User: What does the starting design look like, and how does it sit on its target, a probable chorismate pyruvate-lyase from Gammaproteobacteria?

Target: MSFHFCTRIRNQSWVNLNPVPRNVNSVELRHWLLDEGSLTKRLKSLGRFSVEIINTGYGRPFLSEARVLGISTRQQVYIREVRLCVNGEALVKARSIIPRSTLTGPERQLLKLNSKPLGEYLFNHRCMHLGPIEVKQGQVDSSSLWGRRRVFSINRKPVLVSEFFLPAIQNHCE

Starting nanobody: QVQLQESGGGLVQAGGSLRLSCAASGSLSSSYYAGWYRQAPGKQREFVAISGKKHTSYAGSVKGRFTISRDNAKNTVYLQMNSLEPEDTAVYYCNVHQNKKEYWGQGTQVTVSA

Co-folded model of the target and the binder:
Amino acid sequence: MSFHFCTRIRNQSWVNLNPVPRNVNSVELRHWLLDEGSLTKRLKSLGRFSVEIINTGYGRPFLSEARVLGISTRQQVYIREVRLCVNGEALVKARSIIPRSTLTGPERQLLKLNSKPLGEYLFNHRCMHLGPIEVKQGQVDSSSLWGRRRVFSINRKPVLVSEFFLPAIQNHCE
Amino acid sequence: QVQLQESGGGLVQAGGSLRLSCAASGSLSSSYYAGWYRQAPGKQREFVAISGKKHTSYAGSVKGRFTISRDNAKNTVYLQMNSLEPEDTAVYYCNVHQNKKEYWGQGTQVTVSA
Repeated sequence: MSFHFCTRIRNQSWVNLNPVPRNVNSVELRHWLLDEGSLTKRLKSLGRFSVEIINTGYGRPFLSEARVLGISTRQQVYIREVRLCVNGEALVKARSIIPRSTLTGPERQLLKLNSKPLGEYLFNHRCMHLGPIEVKQGQVDSSSLWGRRRVFSINRKPVLVSEFFLPAIQNHCE
Repeated sequence: QVQLQESGGGLVQAGGSLRLSCAASGSLSSSYYAGWYRQAPGKQREFVAISGKKHTSYAGSVKGRFTISRDNAKNTVYLQMNSLEPEDTAVYYCNVHQNKKEYWGQGTQVTVSA
């Protein structure tokens, strides 16, 4: 089963989370987008959390990913695509882009995450984000969904994490 | 039906503190969201802080300086604003969301002088 970020992602630009785009029509979704805390911790608070690996391997970044990481689209990056699930239901589709230069020293452990959540790894290593959270409405698995992204810094090396909220997320508001 | 009334705004020098209050008339459910937004002249209304049942979030520009809290016995939401900067000058709006409905106050002016 292939995890597909829609090719139409390039047709809409990433914009800063604040102010929240007017066409985020659900207050519940707005609150998920605005929550700057650990997404993994919040998902675990909803029930039995699990990570379903969809795709991992080397590839080329999308143009928008290369720009925010300050790399060429021709550079090889490690790509990790997962579903974040609660009680077996997928709530988030995530795509992580890790430049080869990041995968040096201790950060080579990022290649060995398997079903461990990347968010916990970043949190446990006191990672800081580089710049604001950005949001975008894009096509994911034939649905128009809102996503957010942020560049994290681990030992001064970047990791880009993008998270698209699946429709079921709205059933899990507080 | 919920009506919201903000208070506590005013003029303060940079580095100072203010506490905004938002009194709700009517019944708040046990699972409402409360928030604060602000709008400076010529700008779009922007997010400041939000509190749900289990989680709070802050805009990056105010994190560490502002604290949202609520007193459900008084049906009141607060925004404690510390280390105020001139860039915090805005009308501050209280926001409540419950039962798929969103409510806004009329706003309170905060002015931070250099």

Expert: The structures and binding effects here are all computed, not measured. Numbering is sequential along each chain, not by antibody convention.

The nanobody's Y33, I50 and H97 rest against a target helix at V27 and H31, while its Y37 and E102 bond to that helix's R30. Framework residues Q44 and F47 meet the target's P19, N18 and L34, and CDR2 reaches the target's D35, R42 and terminal E174.

User: Is it true that I50N would leave binding unaffected?

Expert: No, predicted binding drops sharply. I50 lies against the target's H31, and with asparagine no reliable pose emerges. A small polar amide probably covers that ring poorly.

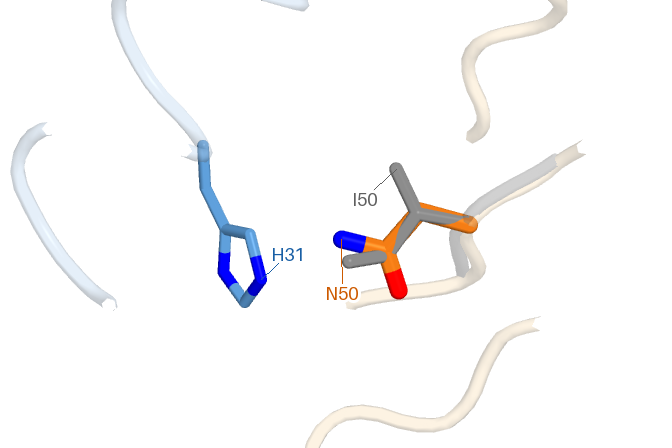
I50N overlaid on the earlier pose near target H31, with the old side chain gray, the new orange and target residues blue. Only one of the repeated predictions is pictured each time, with dashes for its possible hydrogen bonds; the text counts only contacts that most of the models share.

User: What is the expected affinity change for Y33H?

Expert: An increase, making this the working design. Histidine keeps tyrosine's contacts with the target's H31 and E174 but loses its backbone hydrogen bond. The binder's H97 gains contact with E28, while K53 and K54 stop leaning on E174. These mixed changes don't clearly explain the gain.

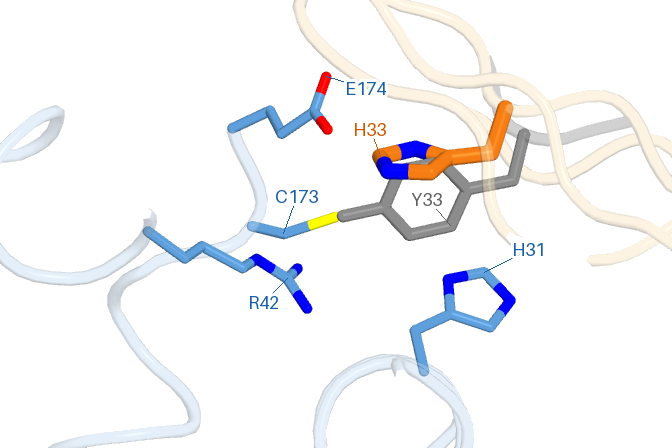
Y33H with target H31, R42, C173 and E174.

User: Tell me plainly whether I50R with K100R helps or harms binding.

Expert: It harms predicted binding badly, leaving no credible pose. I50 touches the target's H31 and L34, whereas K100 only grazes E28. Arginine at 50 would put positive charge near the target's R30, a plausible but unisolated cause.

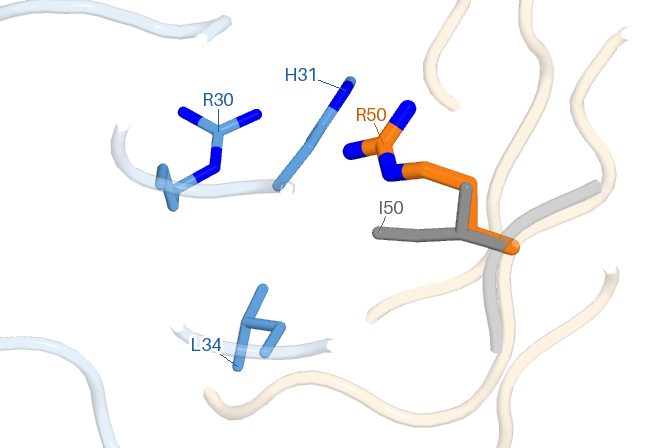
I50R overlaid on the earlier pose near target R30, H31 and L34.

User: Would S57R with K100Y leave binding unchanged?

Expert: No, modelled binding falls steeply, with no dependable pose. S57 hydrogen-bonds to the backbone of the target's L34 and sits against D35. Arginine may be too long there, though tyrosine replacing the peripheral K100 could contribute.

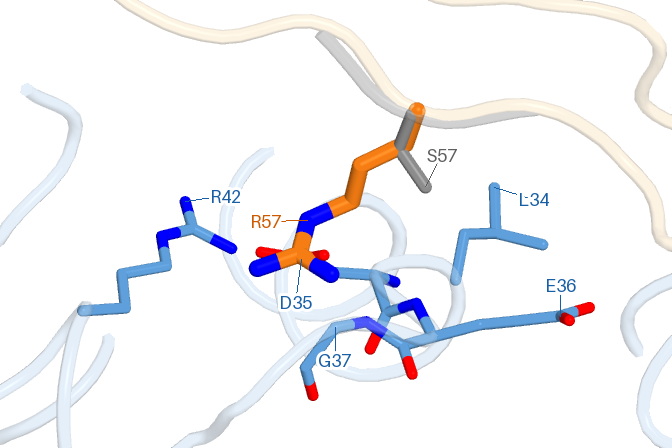
S57R overlaid on the earlier pose near target L34, D35, E36 and R42.

User: What change is expected from I50F with H97Y?

Expert: An increase, and both swaps enter the working design. F50 keeps the contacts with the target's H31 and L34. In CDR3, Y97 still meets V27 and E28, giving up H31 but adding a hydrogen bond to E28. The binder's H33 also gains one to H31. Larger rings may fit this helix better, though neither swap earns credit alone.

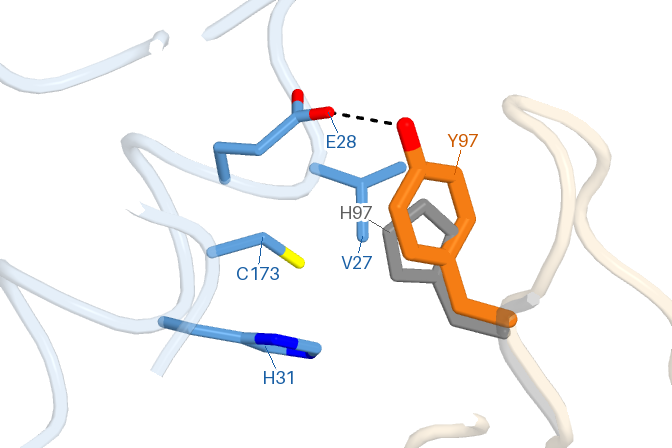
H97Y with target V27, E28, H31 and C173.

User: Do Y58F, N95V and Y97R together help or harm?

Expert: They do heavy predicted harm, and no convincing pose remains. Y58 and N95 only brush the target's E36 and R30, respectively. Y97 has more to lose, with its ring against V27 and its bond to E28, so its replacement is the likeliest culprit.

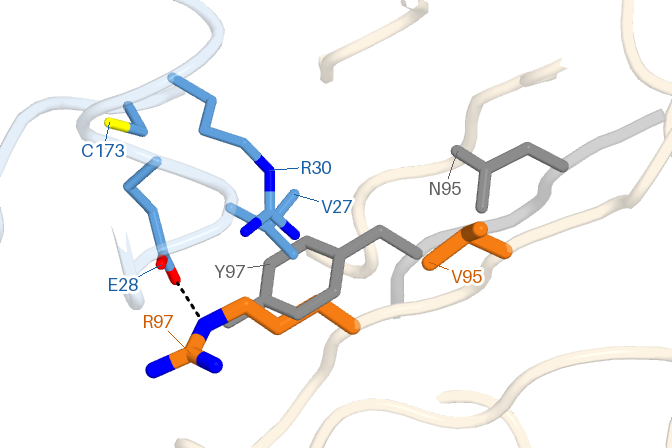
Y97R and N95V with target V27, E28, R30 and C173.

User: Is binding indifferent to G52V with Y97I?

Expert: No, computed binding drops greatly. In CDR2, V52 merely skims the target's E174, as glycine does, plus R42. I97 retains V27 but loses E28 entirely, suggesting that a purely hydrophobic side chain does only half the job.

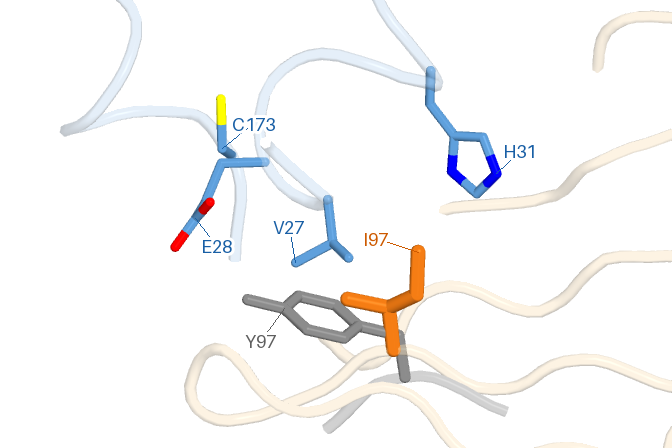
Y97I with target V27, E28, H31 and C173.

User: What is expected of G52Y, N95W and E102Y together?

Expert: A large decrease, without a trustworthy pose. Bulky rings replace two small residues that scarcely reach the target, and E102 loses its salt bridge to the target's R30. Crowding, lost charge pairing or both could be responsible.

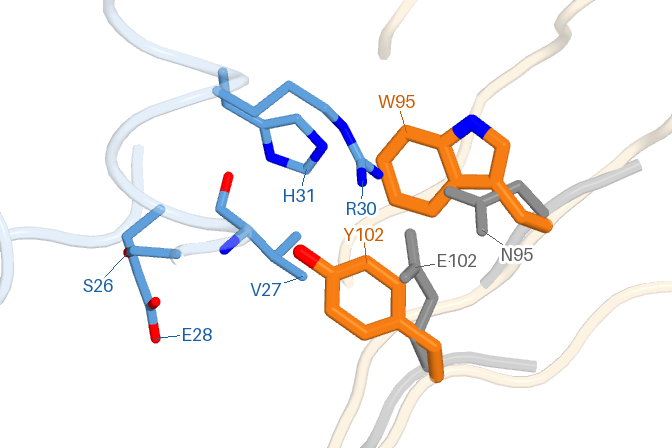
E102Y and N95W overlaid on the earlier pose near target V27, E28, R30 and H31.

User: Plainly, does S57D help or harm?

Expert: It harms predicted binding severely, and no reliable pose is found. In the working design, S57 touches the target's D35 and hydrogen-bonds to the backbone of E36. Another carboxylate beside those acids is probably repelled.

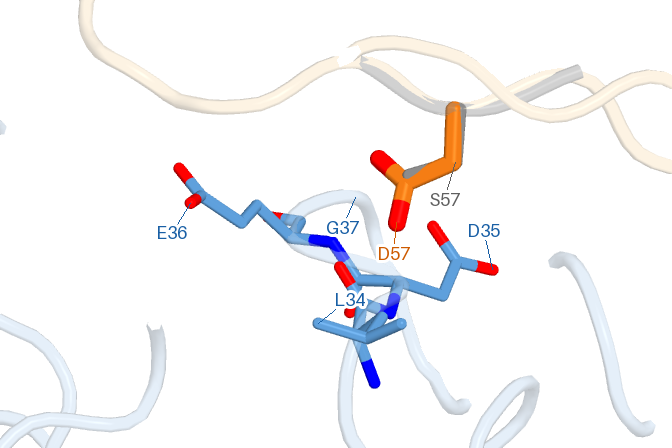
S57D overlaid on the earlier pose near target L34, D35 and E36.

User: Would H33Y, G52N and S57V together leave binding as it is?

Expert: No, predicted binding rises, and all three carry forward. N52 turns a faint contact into a hydrogen bond with the backbone of the target's E174. V57 stays against D35 without serine's hydrogen bond. Y33 touches H31 and C173, giving up histidine's bond to H31 and contact with E174. Histidine fares better in the earlier single swap, so tyrosine's return may not itself be helpful.

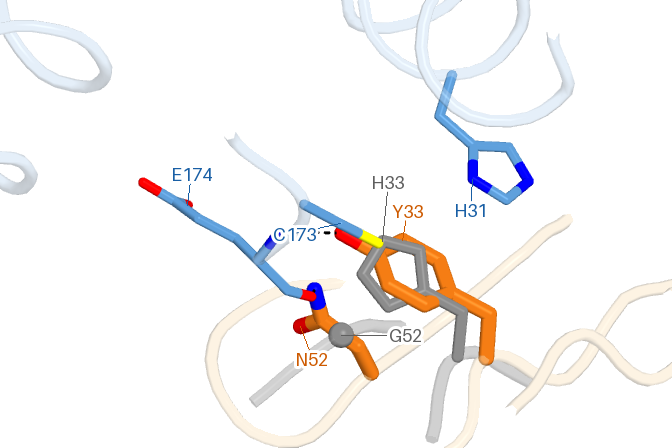
H33Y and G52N with target H31, C173 and E174.

User: What affinity change is expected for Y97H alone?

Expert: A decrease, so tyrosine stays. Histidine still touches the target's V27 and hydrogen-bonds to E28, but misses H31, which Y97 reaches in the current working design. Tyrosine's larger surface seems to matter beyond the hydrogen bond.

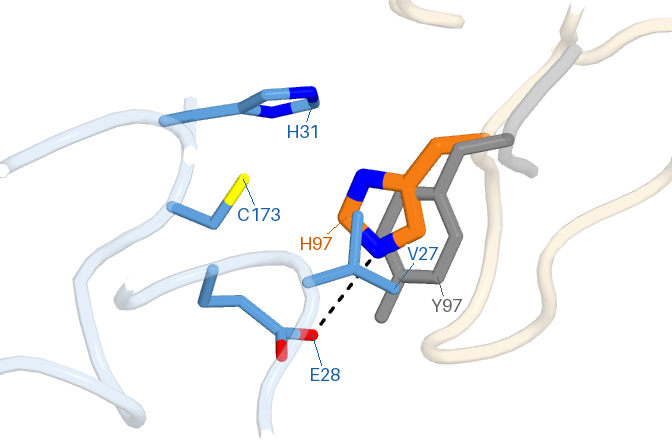
Y97H with target V27, E28, H31 and C173.

User: Does N95G with Y97R help or harm?

Expert: It strongly harms modelled binding, leaving no credible pose. N95's light touch on the target's R30 goes, as does Y97's ring against the helix. Arginine could in principle pair with E28, yet both variants carrying it fare poorly. Both also alter N95, so blame stays uncertain.

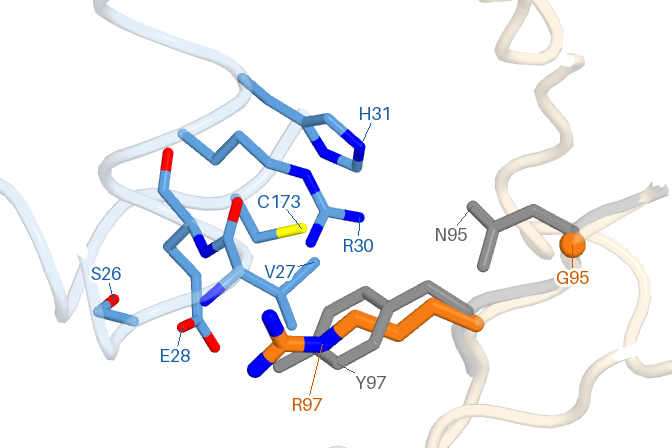
Y97R and N95G overlaid on the earlier pose near target V27, E28, R30 and H31.

User: Is it true that F50Q, V57A and N95S together would make no difference?

Expert: No, predicted binding plunges, with no dependable pose. The swaps remove the ring against the target's H31 and L34, and shrink the side chains beside D35 and R30. F50Q echoes I50N, again suggesting that polar residues suit this spot poorly, though it isn't isolated here.

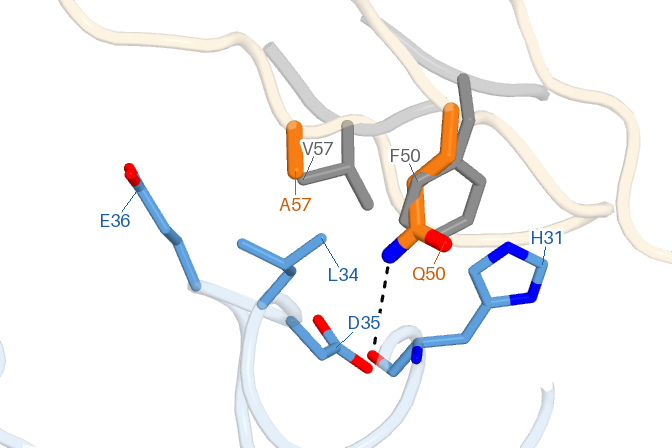
F50Q and V57A with target H31, L34, D35 and E36.

User: What is the expected change for K53R with T56S?

Expert: An increase, so both join the working design. Neither original CDR2 residue contacts the target consistently. Afterwards R53 just grazes E174, and S56 still has no stable partner. Elsewhere, the binder's Y32 meets C173, K54 hydrogen-bonds to S45, and N95 to R30. The benefit may be indirect, through how the loop settles.

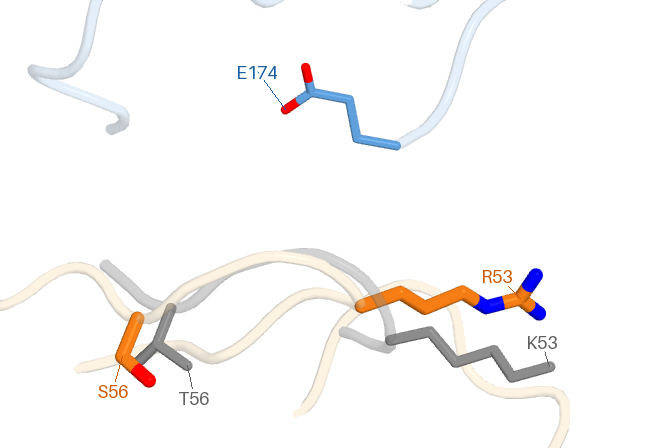
K53R and T56S with target E174.

User: Tell me whether Y33D helps or harms.

Expert: It greatly harms computed binding, and no convincing pose survives. Y33 lies against the target's H31 and C173 and hydrogen-bonds to the backbone of E174. Aspartate removes the ring that tyrosine and histidine both offer, and probably clashes electrostatically with the target's acidic end.

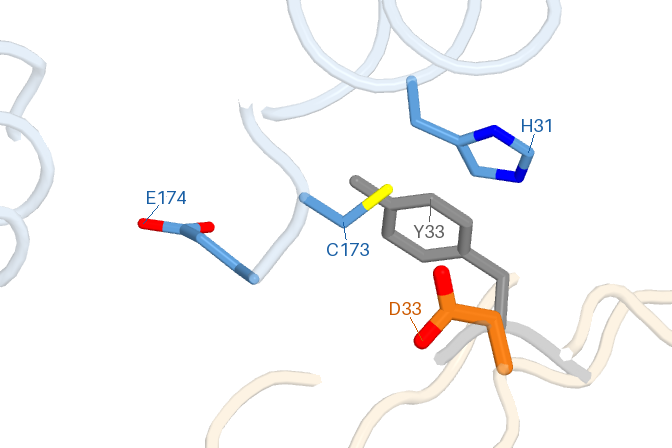
Y33D overlaid on the earlier pose near target H31, C173 and E174.

User: Would F50I, R53K and Y97K together leave binding unaffected?

Expert: No, predicted binding drops, and the pose shifts. I50 touches the target's R30 as well as H31, K53 loses arginine's slight contact with E174, and K97 keeps V27 while forming a salt bridge with E28. The binder's Y33 gains contacts with V27, E28 and the C173 backbone, but its Y32, K54 and N95 lose their recently gained interactions. The new contacts apparently don't compensate.

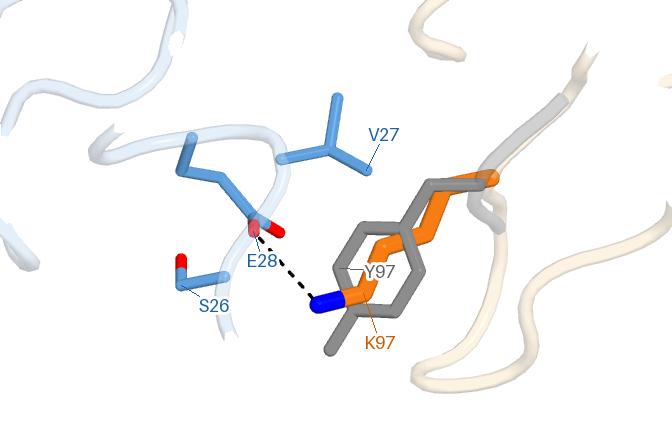
Y97K near target S26, V27 and E28, with the old binder overlaid on the new pose.

User: Which design is best overall?

Expert: The one carrying I50F, G52N, K53R, T56S, S57V and H97Y, with position 33 back to tyrosine. Its interface is modelled with confidence, and its predicted binding is far better than the start's.

Final nanobody: QVQLQESGGGLVQAGGSLRLSCAASGSLSSSYYAGWYRQAPGKQREFVAFSNRKHSVYAGSVKGRFTISRDNAKNTVYLQMNSLEPEDTAVYYCNVYQNKKEYWGQGTQVTVSA

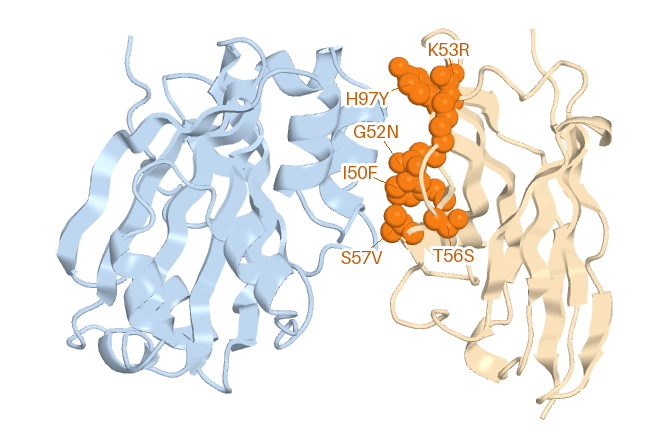
The final complex, with the target pale blue, the binder pale orange and side chains differing from the start as orange spheres.

User: What does this target want from a binder?

Expert: The predictions favor covering the target's V27–H31 stretch with rings and nonpolar surface. That means tyrosine or histidine at binder position 33, a hydrophobic residue such as phenylalanine at 50, and tyrosine at 97, which both touches V27 and bonds to E28.

Around that core, the favored design engages the target's R30 through Y37, N95 and E102, E174 through N52, D35 through H55 and V57, and S45 through K54. Its framework meets the N18–R22 loop through Q44, E46 and F47. Most of these positions are never varied alone, so their individual worth is uncertain.

The clearest things to avoid are aspartate at 33 or 57, near the target's acids, and asparagine at 50. With less certainty, the predictions also disfavor glutamine or arginine at 50, arginine at 57, non-aromatic residues at 97, and replacing N95 or E102.